# Mutating a nanobody against a bacterial acetyltransferase

The target is a bacterial acetyltransferase.

Target sequence: MTHDGTSAAPATQETTISPVTWDDERAVVALWEAAGLTRPWNDPAADLRSALETPTSTVLGARLHDVALLDGTLLDGTLPDGTLPDGAVPDGAVPDSALPNSSLVGTVMVGYDGHRGWVYYLAVDEAQRGTGLGRALMVAAEAWLVSQGAPKVQLMVRTTNTAVLGFYAALGYTDQSCVVLGRRTD

Starting nanobody, numbered sequentially rather than by an antibody scheme: QVQLVESGGGLVQPGGSLRLSCAASGRGFRKYDINWVRQPPGKGLEWVSGIFGEANLKTYADSVEGRFTIIRDNDKKMVYLQMTSLKTEDTAVYYCARTRIVGRRSDYEGQGTQVTVSS

Modelled complex:
Amino acid sequence: MTHDGTSAAPATQETTISPVTWDDERAVVALWEAAGLTRPWNDPAADLRSALETPTSTVLGARLHDVALLDGTLLDGTLPDGTLPDGAVPDGAVPDSALPNSSLVGTVMVGYDGHRGWVYYLAVDEAQRGTGLGRALMVAAEAWLVSQGAPKVQLMVRTTNTAVLGFYAALGYTDQSCVVLGRRTD
Amino acid sequence: QVQLVESGGGLVQPGGSLRLSCAASGRGFRKYDINWVRQPPGKGLEWVSGIFGEANLKTYADSVEGRFTIIRDNDKKMVYLQMTSLKTEDTAVYYCARTRIVGRRSDYEGQGTQVTVSS
């Protein structure tokens, strides 16, 4: 029996997706900067603050968690060989969100403006590219927006970023044949 | 084309543990996301947890994070919900489904499995 008998989960880590909090600010901004989503004229910390304070918006974060053994079983309830104990319910002493080994590896900002759901700041840590995390974040974003009453989910892609269009097309997003026109008011 | 059947519910005390099972039939199980939703007495359906049909990516509602663990076994076509530290507010009929988007009761084919947490 070896530790590699875990279920299909990656090595010793699990990923969960839930709203970020104020304690995540530094990690969120770092992800956005590494993904090239920030601009010198925008304050990303202010963008995060506004999204969390507005009742119809939030930022969802994907977090990696370490998986550890408890009493000879994995915290997911399986034995090290990947089998489930017969009839037993393992002690679920999984600690609360204070576990020191979680790290933020992705974000998606969502907002419902009373007409459409919008997605911004979809960022995935480079080490997590190709793992399905981007799709998982978008699925969570869509569910959240539907819960707010959004009948349609939209996003904007810069015309120079054609590489990402395949990703969104695979998720069912299509070109809406619109030009985005903007004017600053500050 | 995929049918899902829930089992494993029962009566437990607050603080207790219980494991729910979702047995799948049909082809293509490895590709499907599986989600648990629940309906507390006299209330609407709410999403609880989900697991994706690729890497073992797991998601949880805030109210159950840290207490519930979702587990997938592709070879046996099973998904489990390991529940611990149960509270009376976890009392509900639990259903498994392929979507995280919460629908109406009629959108769920299975009978569900009743979990009752009471002293």

All structures and binding effects described here come from a prediction model, and none has been measured in a laboratory.

## 1. What does arginine do at position 52?

The first variant changes F to R at position 52, where the binder's phenylalanine rests against target R135, A136 and V139. Predicted affinity is lower than for the starting design, which remains the baseline. The model finds no reliable pose, plausibly because a positive charge suits neither the small nonpolar patch nor the target arginine beside it.

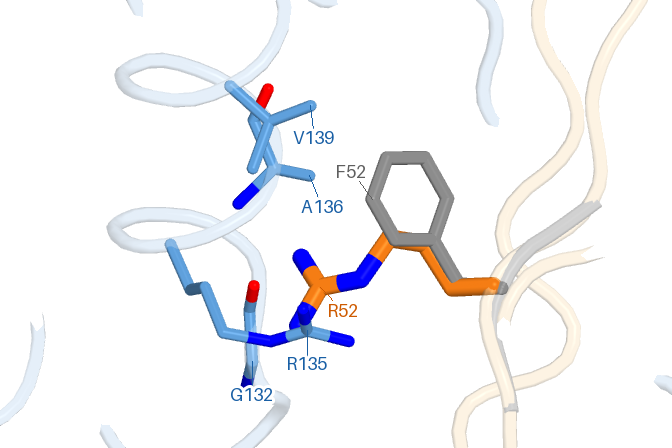
F to R at position 52 near target R135, A136 and V139, with the old side chain gray, the new one orange and target residues blue. In every panel, a dashed line is a polar contact in that particular model; only those that persist from model to model count as bonds in the text.

## 2. How do histidine at 58 and asparagine at 59 fare?

This variant pairs K to H at position 58 with T to N at position 59. Binder K58 forms a salt bridge with target E14 and a backbone hydrogen bond with target T15, while binder T59 touches target I17. The pair ranks worse. No dependable complex emerges, and either mutation could be responsible.

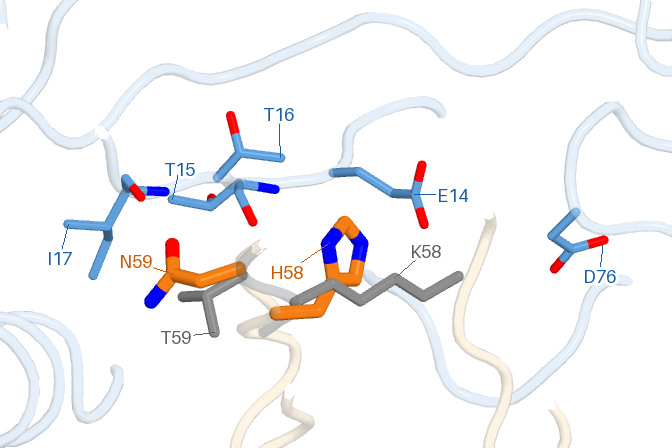
K to H at position 58 and T to N at position 59, near target E14, T15 and I17.

## 3. What about histidine at 58 alone?

Here K to H at position 58 replaces only the lysine paired with target E14. It comes out behind in the prediction, with its placement unresolved. Histidine's short, rigid ring may lie along this stretch of target less easily than a flexible chain.

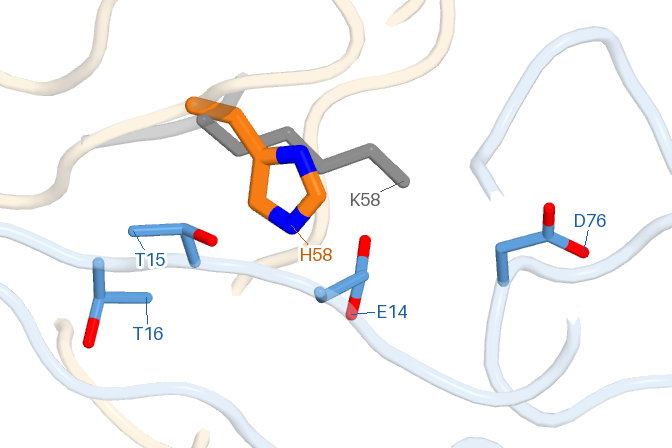
K to H at position 58, beside target E14, T15 and T16.

## 4. Do methionine and leucine suit positions 33 and 52?

The mutations are D to M at position 33 and F to L at position 52. Binder D33 makes a salt bridge with target R135, which binder F52 also touches. The combination is predicted to be deleterious and yields no trustworthy pose. Losing the charge pair, the broad aromatic face or both could explain it.

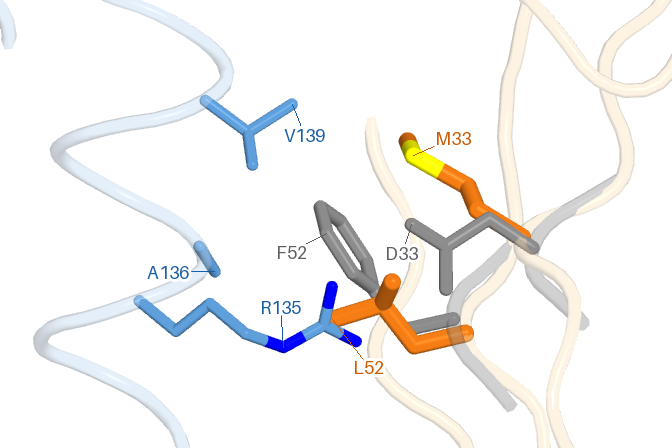
D to M at position 33 and F to L at position 52, near target R135, A136 and V139.

## 5. What happens with proline at 100?

Next is R to P at position 100, a binder loop residue lying against target A140 and A143. Predicted affinity is far higher, and this variant becomes the baseline.

The pose shifts, and the proline meets target L171. Binder W47 gains target V139 and A140, and binder T59 gains target A136, although binder I101 leaves target A143 and V146. Proline restricts the backbone and removes a long charged side chain, which may let the nanobody settle better against the helix.

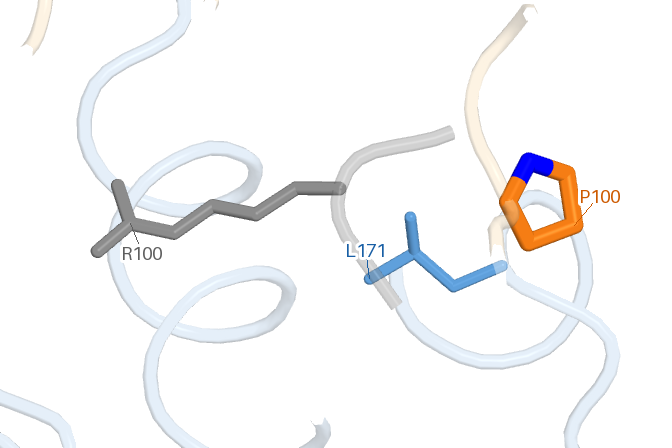
R to P at position 100, beside target L171.

## 6. What do asparagine at 53 and glycine at 55 change?

This variant combines G to N at position 53 with A to G at position 55. Binder G53 only grazes target R135, and binder A55 has no consistent contact. The pair is expected to enhance affinity, so both mutations join P100 in the baseline.

In a shifted pose, binder N53 rests on target T131 and binder G55 brushes target T12. Binder N56 gains a backbone hydrogen bond with target Q13, while binder L57 adds target Q13 and G132. Glycine's flexibility may help the loop fit, but neither mutation is tested alone.

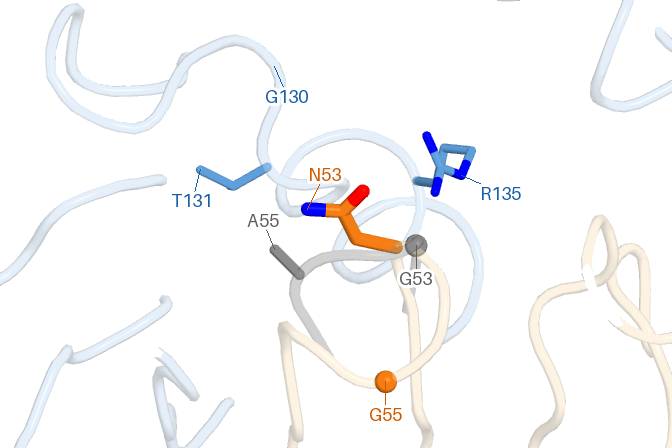
G to N at position 53 and A to G at position 55, near target G130, T131 and R135.

## 7. How do aspartate at 35 and serine at 56 compare?

N to D at position 35 comes with N to S at position 56. Binder N35 skims target V139, and binder N56 bonds to target Q13 backbone to backbone. The variant ranks far worse and cannot be placed reliably. Serine could keep a backbone bond, so a charge near the nonpolar valine is the likelier, though unproven, cause.

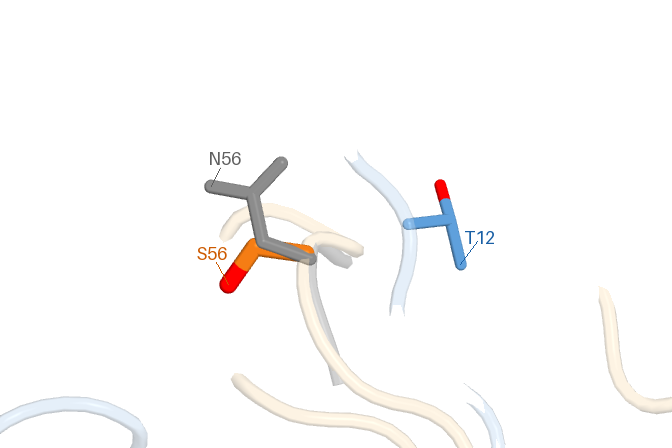
N to S at position 56, beside target T12.

## 8. Does leucine suit position 53?

N to L at position 53 replaces the amide touching target T131 with a similarly sized hydrocarbon. This is expected to reduce affinity. The leucine finds no lasting partner, and binder T99 and I101 both lose target V139. A neutral polar group seems a better match for this target loop.

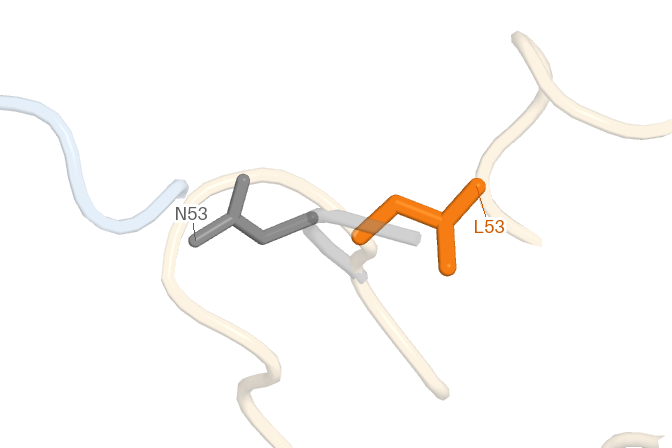
N to L at position 53, with no target residue close enough to draw.

## 9. What does tyrosine do at 35?

With N to Y at position 35, a large ring replaces a residue that hardly reaches target V139. The variant comes out far behind in the prediction. The tyrosine and binder P100 now touch that valine, but binder F52, T99 and I101 lose it. The ring probably crowds out neighbors that were already well placed.

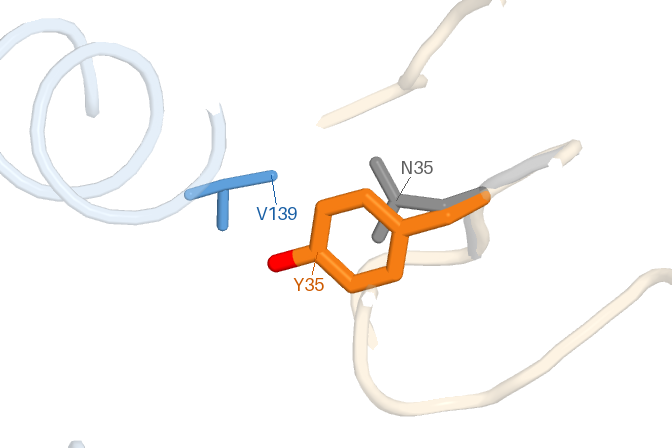
N to Y at position 35, beside target V139.

## 10. What if leucine and isoleucine trade places?

The mutations are L to I at position 57 and I to L at position 101. Binder L57 sits against target Q13, G132 and L133, and binder I101 against target V139. Predicted affinity is far lower.

The nanobody adopts a different pose, with its I57 on target I17, L133 and A136 and its L101 on target E142 and V146. Only side-chain branching has changed, suggesting that shape matters at one or both sites.

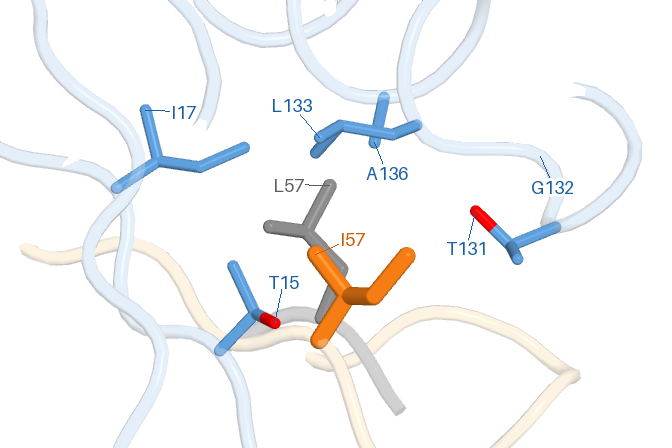
L to I at position 57, near target I17, L133 and A136.

## 11. How does a longer side chain fare at 102?

V to L at position 102 extends a residue that leans on target E142 and V146. The mutation is predicted to be neutral, and the baseline keeps valine. Leucine touches the same partners, so the extra carbon apparently fits without adding much.

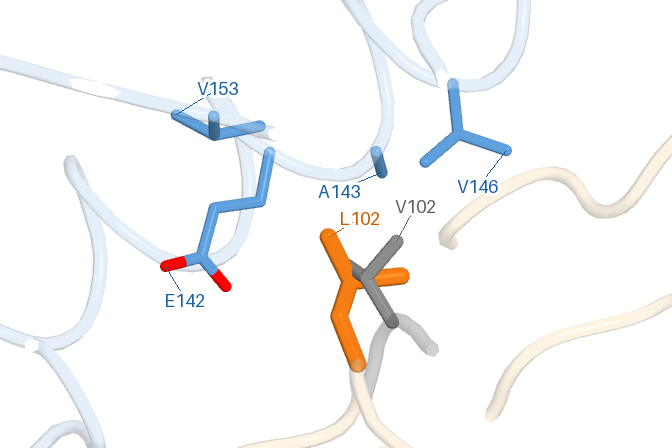
V to L at position 102, near target E142, A143 and V146.

## 12. What about serine at 57 with phenylalanine at 59?

This variant has L to S at position 57 and T to F at position 59. The leucine contacts target Q13, G132 and L133, and the threonine contacts target I17. Together the mutations are predicted to be strongly deleterious.

The pose shifts, and the phenylalanine spreads over target T15, I17, G132, L133 and A136. Binder S57 and N53 hydrogen bond to the backbone of target T131. However, binder W47 loses target I17 and binder F52 loses target V139. The new contacts apparently cannot repay the disrupted nonpolar packing.

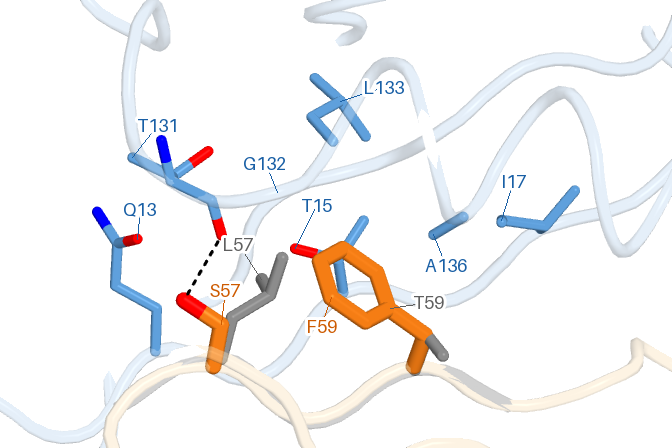
L to S at position 57 and T to F at position 59, near target I17, T131 and L133.

## 13. What does lysine do at 56?

N to K at position 56 adds a charge where the binder's backbone bonds to target Q13. Predicted affinity is about the same, and the baseline stands. The bond survives, as is reasonable for an interaction that uses no side-chain atoms.

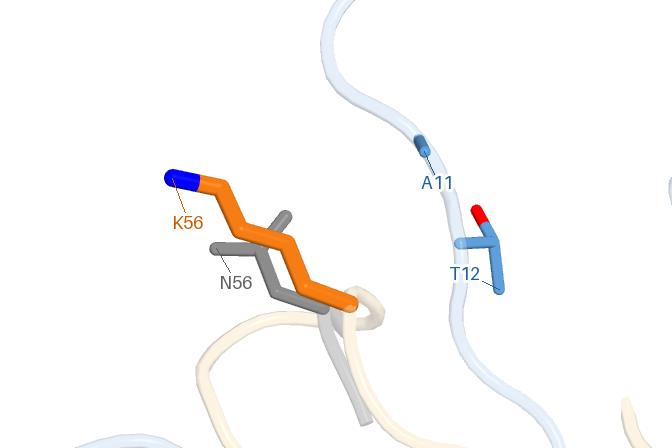
N to K at position 56, near target A11 and T12.

## 14. How does leucine compare with lysine at 58?

K to L at position 58 removes a charge. In this baseline, the lysine touches target T12 and E14, without the earlier salt bridge, and makes backbone bonds to target Q13 and T15. The variant ranks about the same and is not carried forward.

Leucine keeps those contacts, though binder T59 loses target I17. In this pose, backbone pairing and an aliphatic chain seem to matter more than charge.

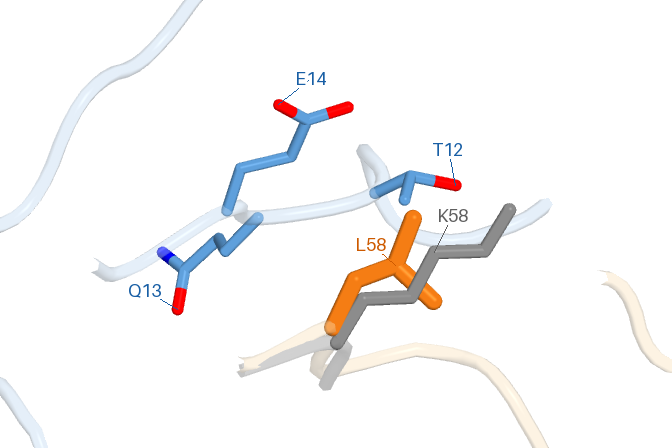
K to L at position 58, beside target T12, Q13 and E14.

## 15. Does an aromatic ring suit position 57?

L to Y at position 57 enlarges the residue nestled among target Q13, G132 and L133. It is expected to reduce affinity sharply, and no convincing pose remains. Tyrosine may be too bulky for a spot so close to the target's backbone.

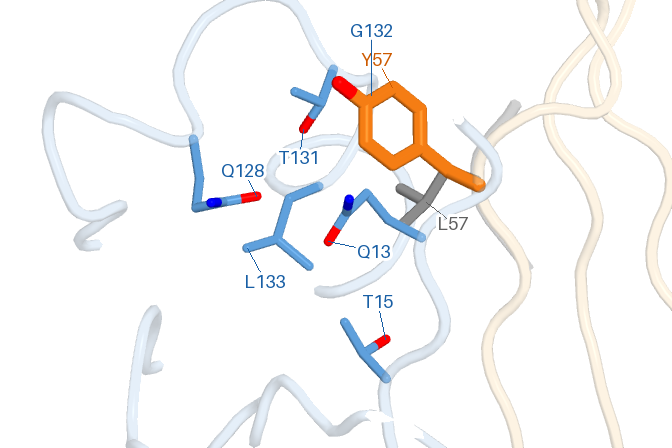
L to Y at position 57, near target Q13, G132 and L133.

## 16. What follows from aspartate at 53 and asparagine at 59?

N to D at position 53 accompanies T to N at position 59, altering the residues on target T131 and I17, respectively. The pair comes out far behind in the prediction, with no settled placement. The new charge may be unwelcome, or the target isoleucine may need threonine's methyl group; the variant cannot separate these.

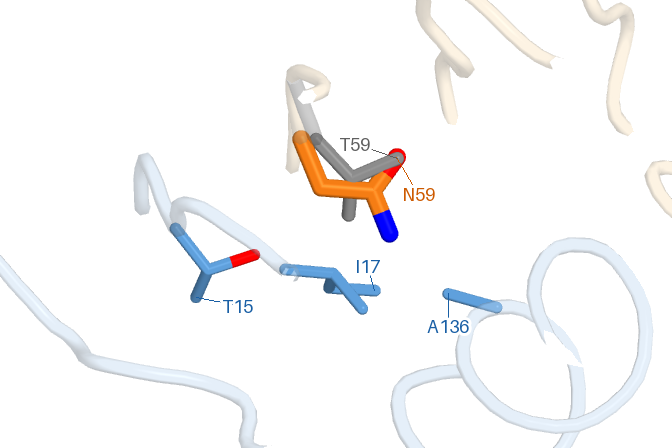
T to N at position 59, near target T15, I17 and A136.

## What does this target want from a binder?

The best design is variant 6, which carries G to N at position 53, A to G at position 55 and R to P at position 100. It ranks far better than the start, with a confidently predicted interface.

Its sequence: QVQLVESGGGLVQPGGSLRLSCAASGRGFRKYDINWVRQPPGKGLEWVSGIFNEGNLKTYADSVEGRFTIIRDNDKKMVYLQMTSLKTEDTAVYYCARTPIVGRRSDYEGQGTQVTVSS

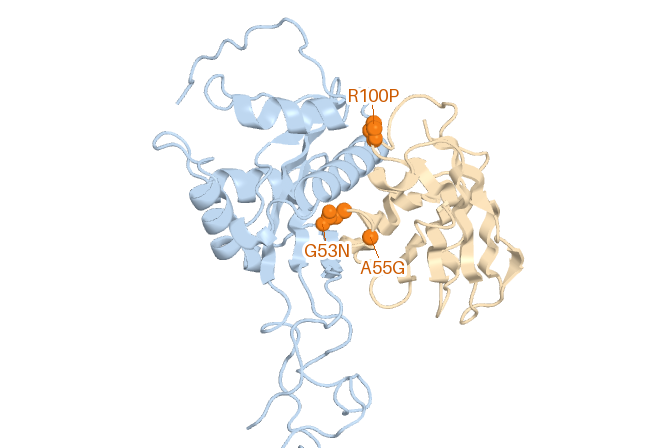
The final complex, with the target pale blue, the binder pale orange and side chains that differ from the start as orange spheres.

The predictions favor a binder that pairs its backbone, at positions 56, 58 and 60, with the target strand from Q13 to I17. Side chains there have some freedom, since lysine is tolerated at 56 and leucine at 58.

On the target helix, they favor surrounding V139 with binder W47, F52, T99 and I101, while an acidic residue at binder position 33 meets target R135. They also prefer leucine at binder position 57, neutral asparagine at 53 alongside glycine at 55, and valine or leucine at 102. Proline at 100 brings the largest predicted gain, perhaps through loop shape, as it is not among the final design's main contacts.

The predictions argue against arginine at binder position 52, leucine at 53, histidine at 58 and tyrosine at 35 or 57. Threonine is the safer choice at 59, although its replacements appear only in paired mutations.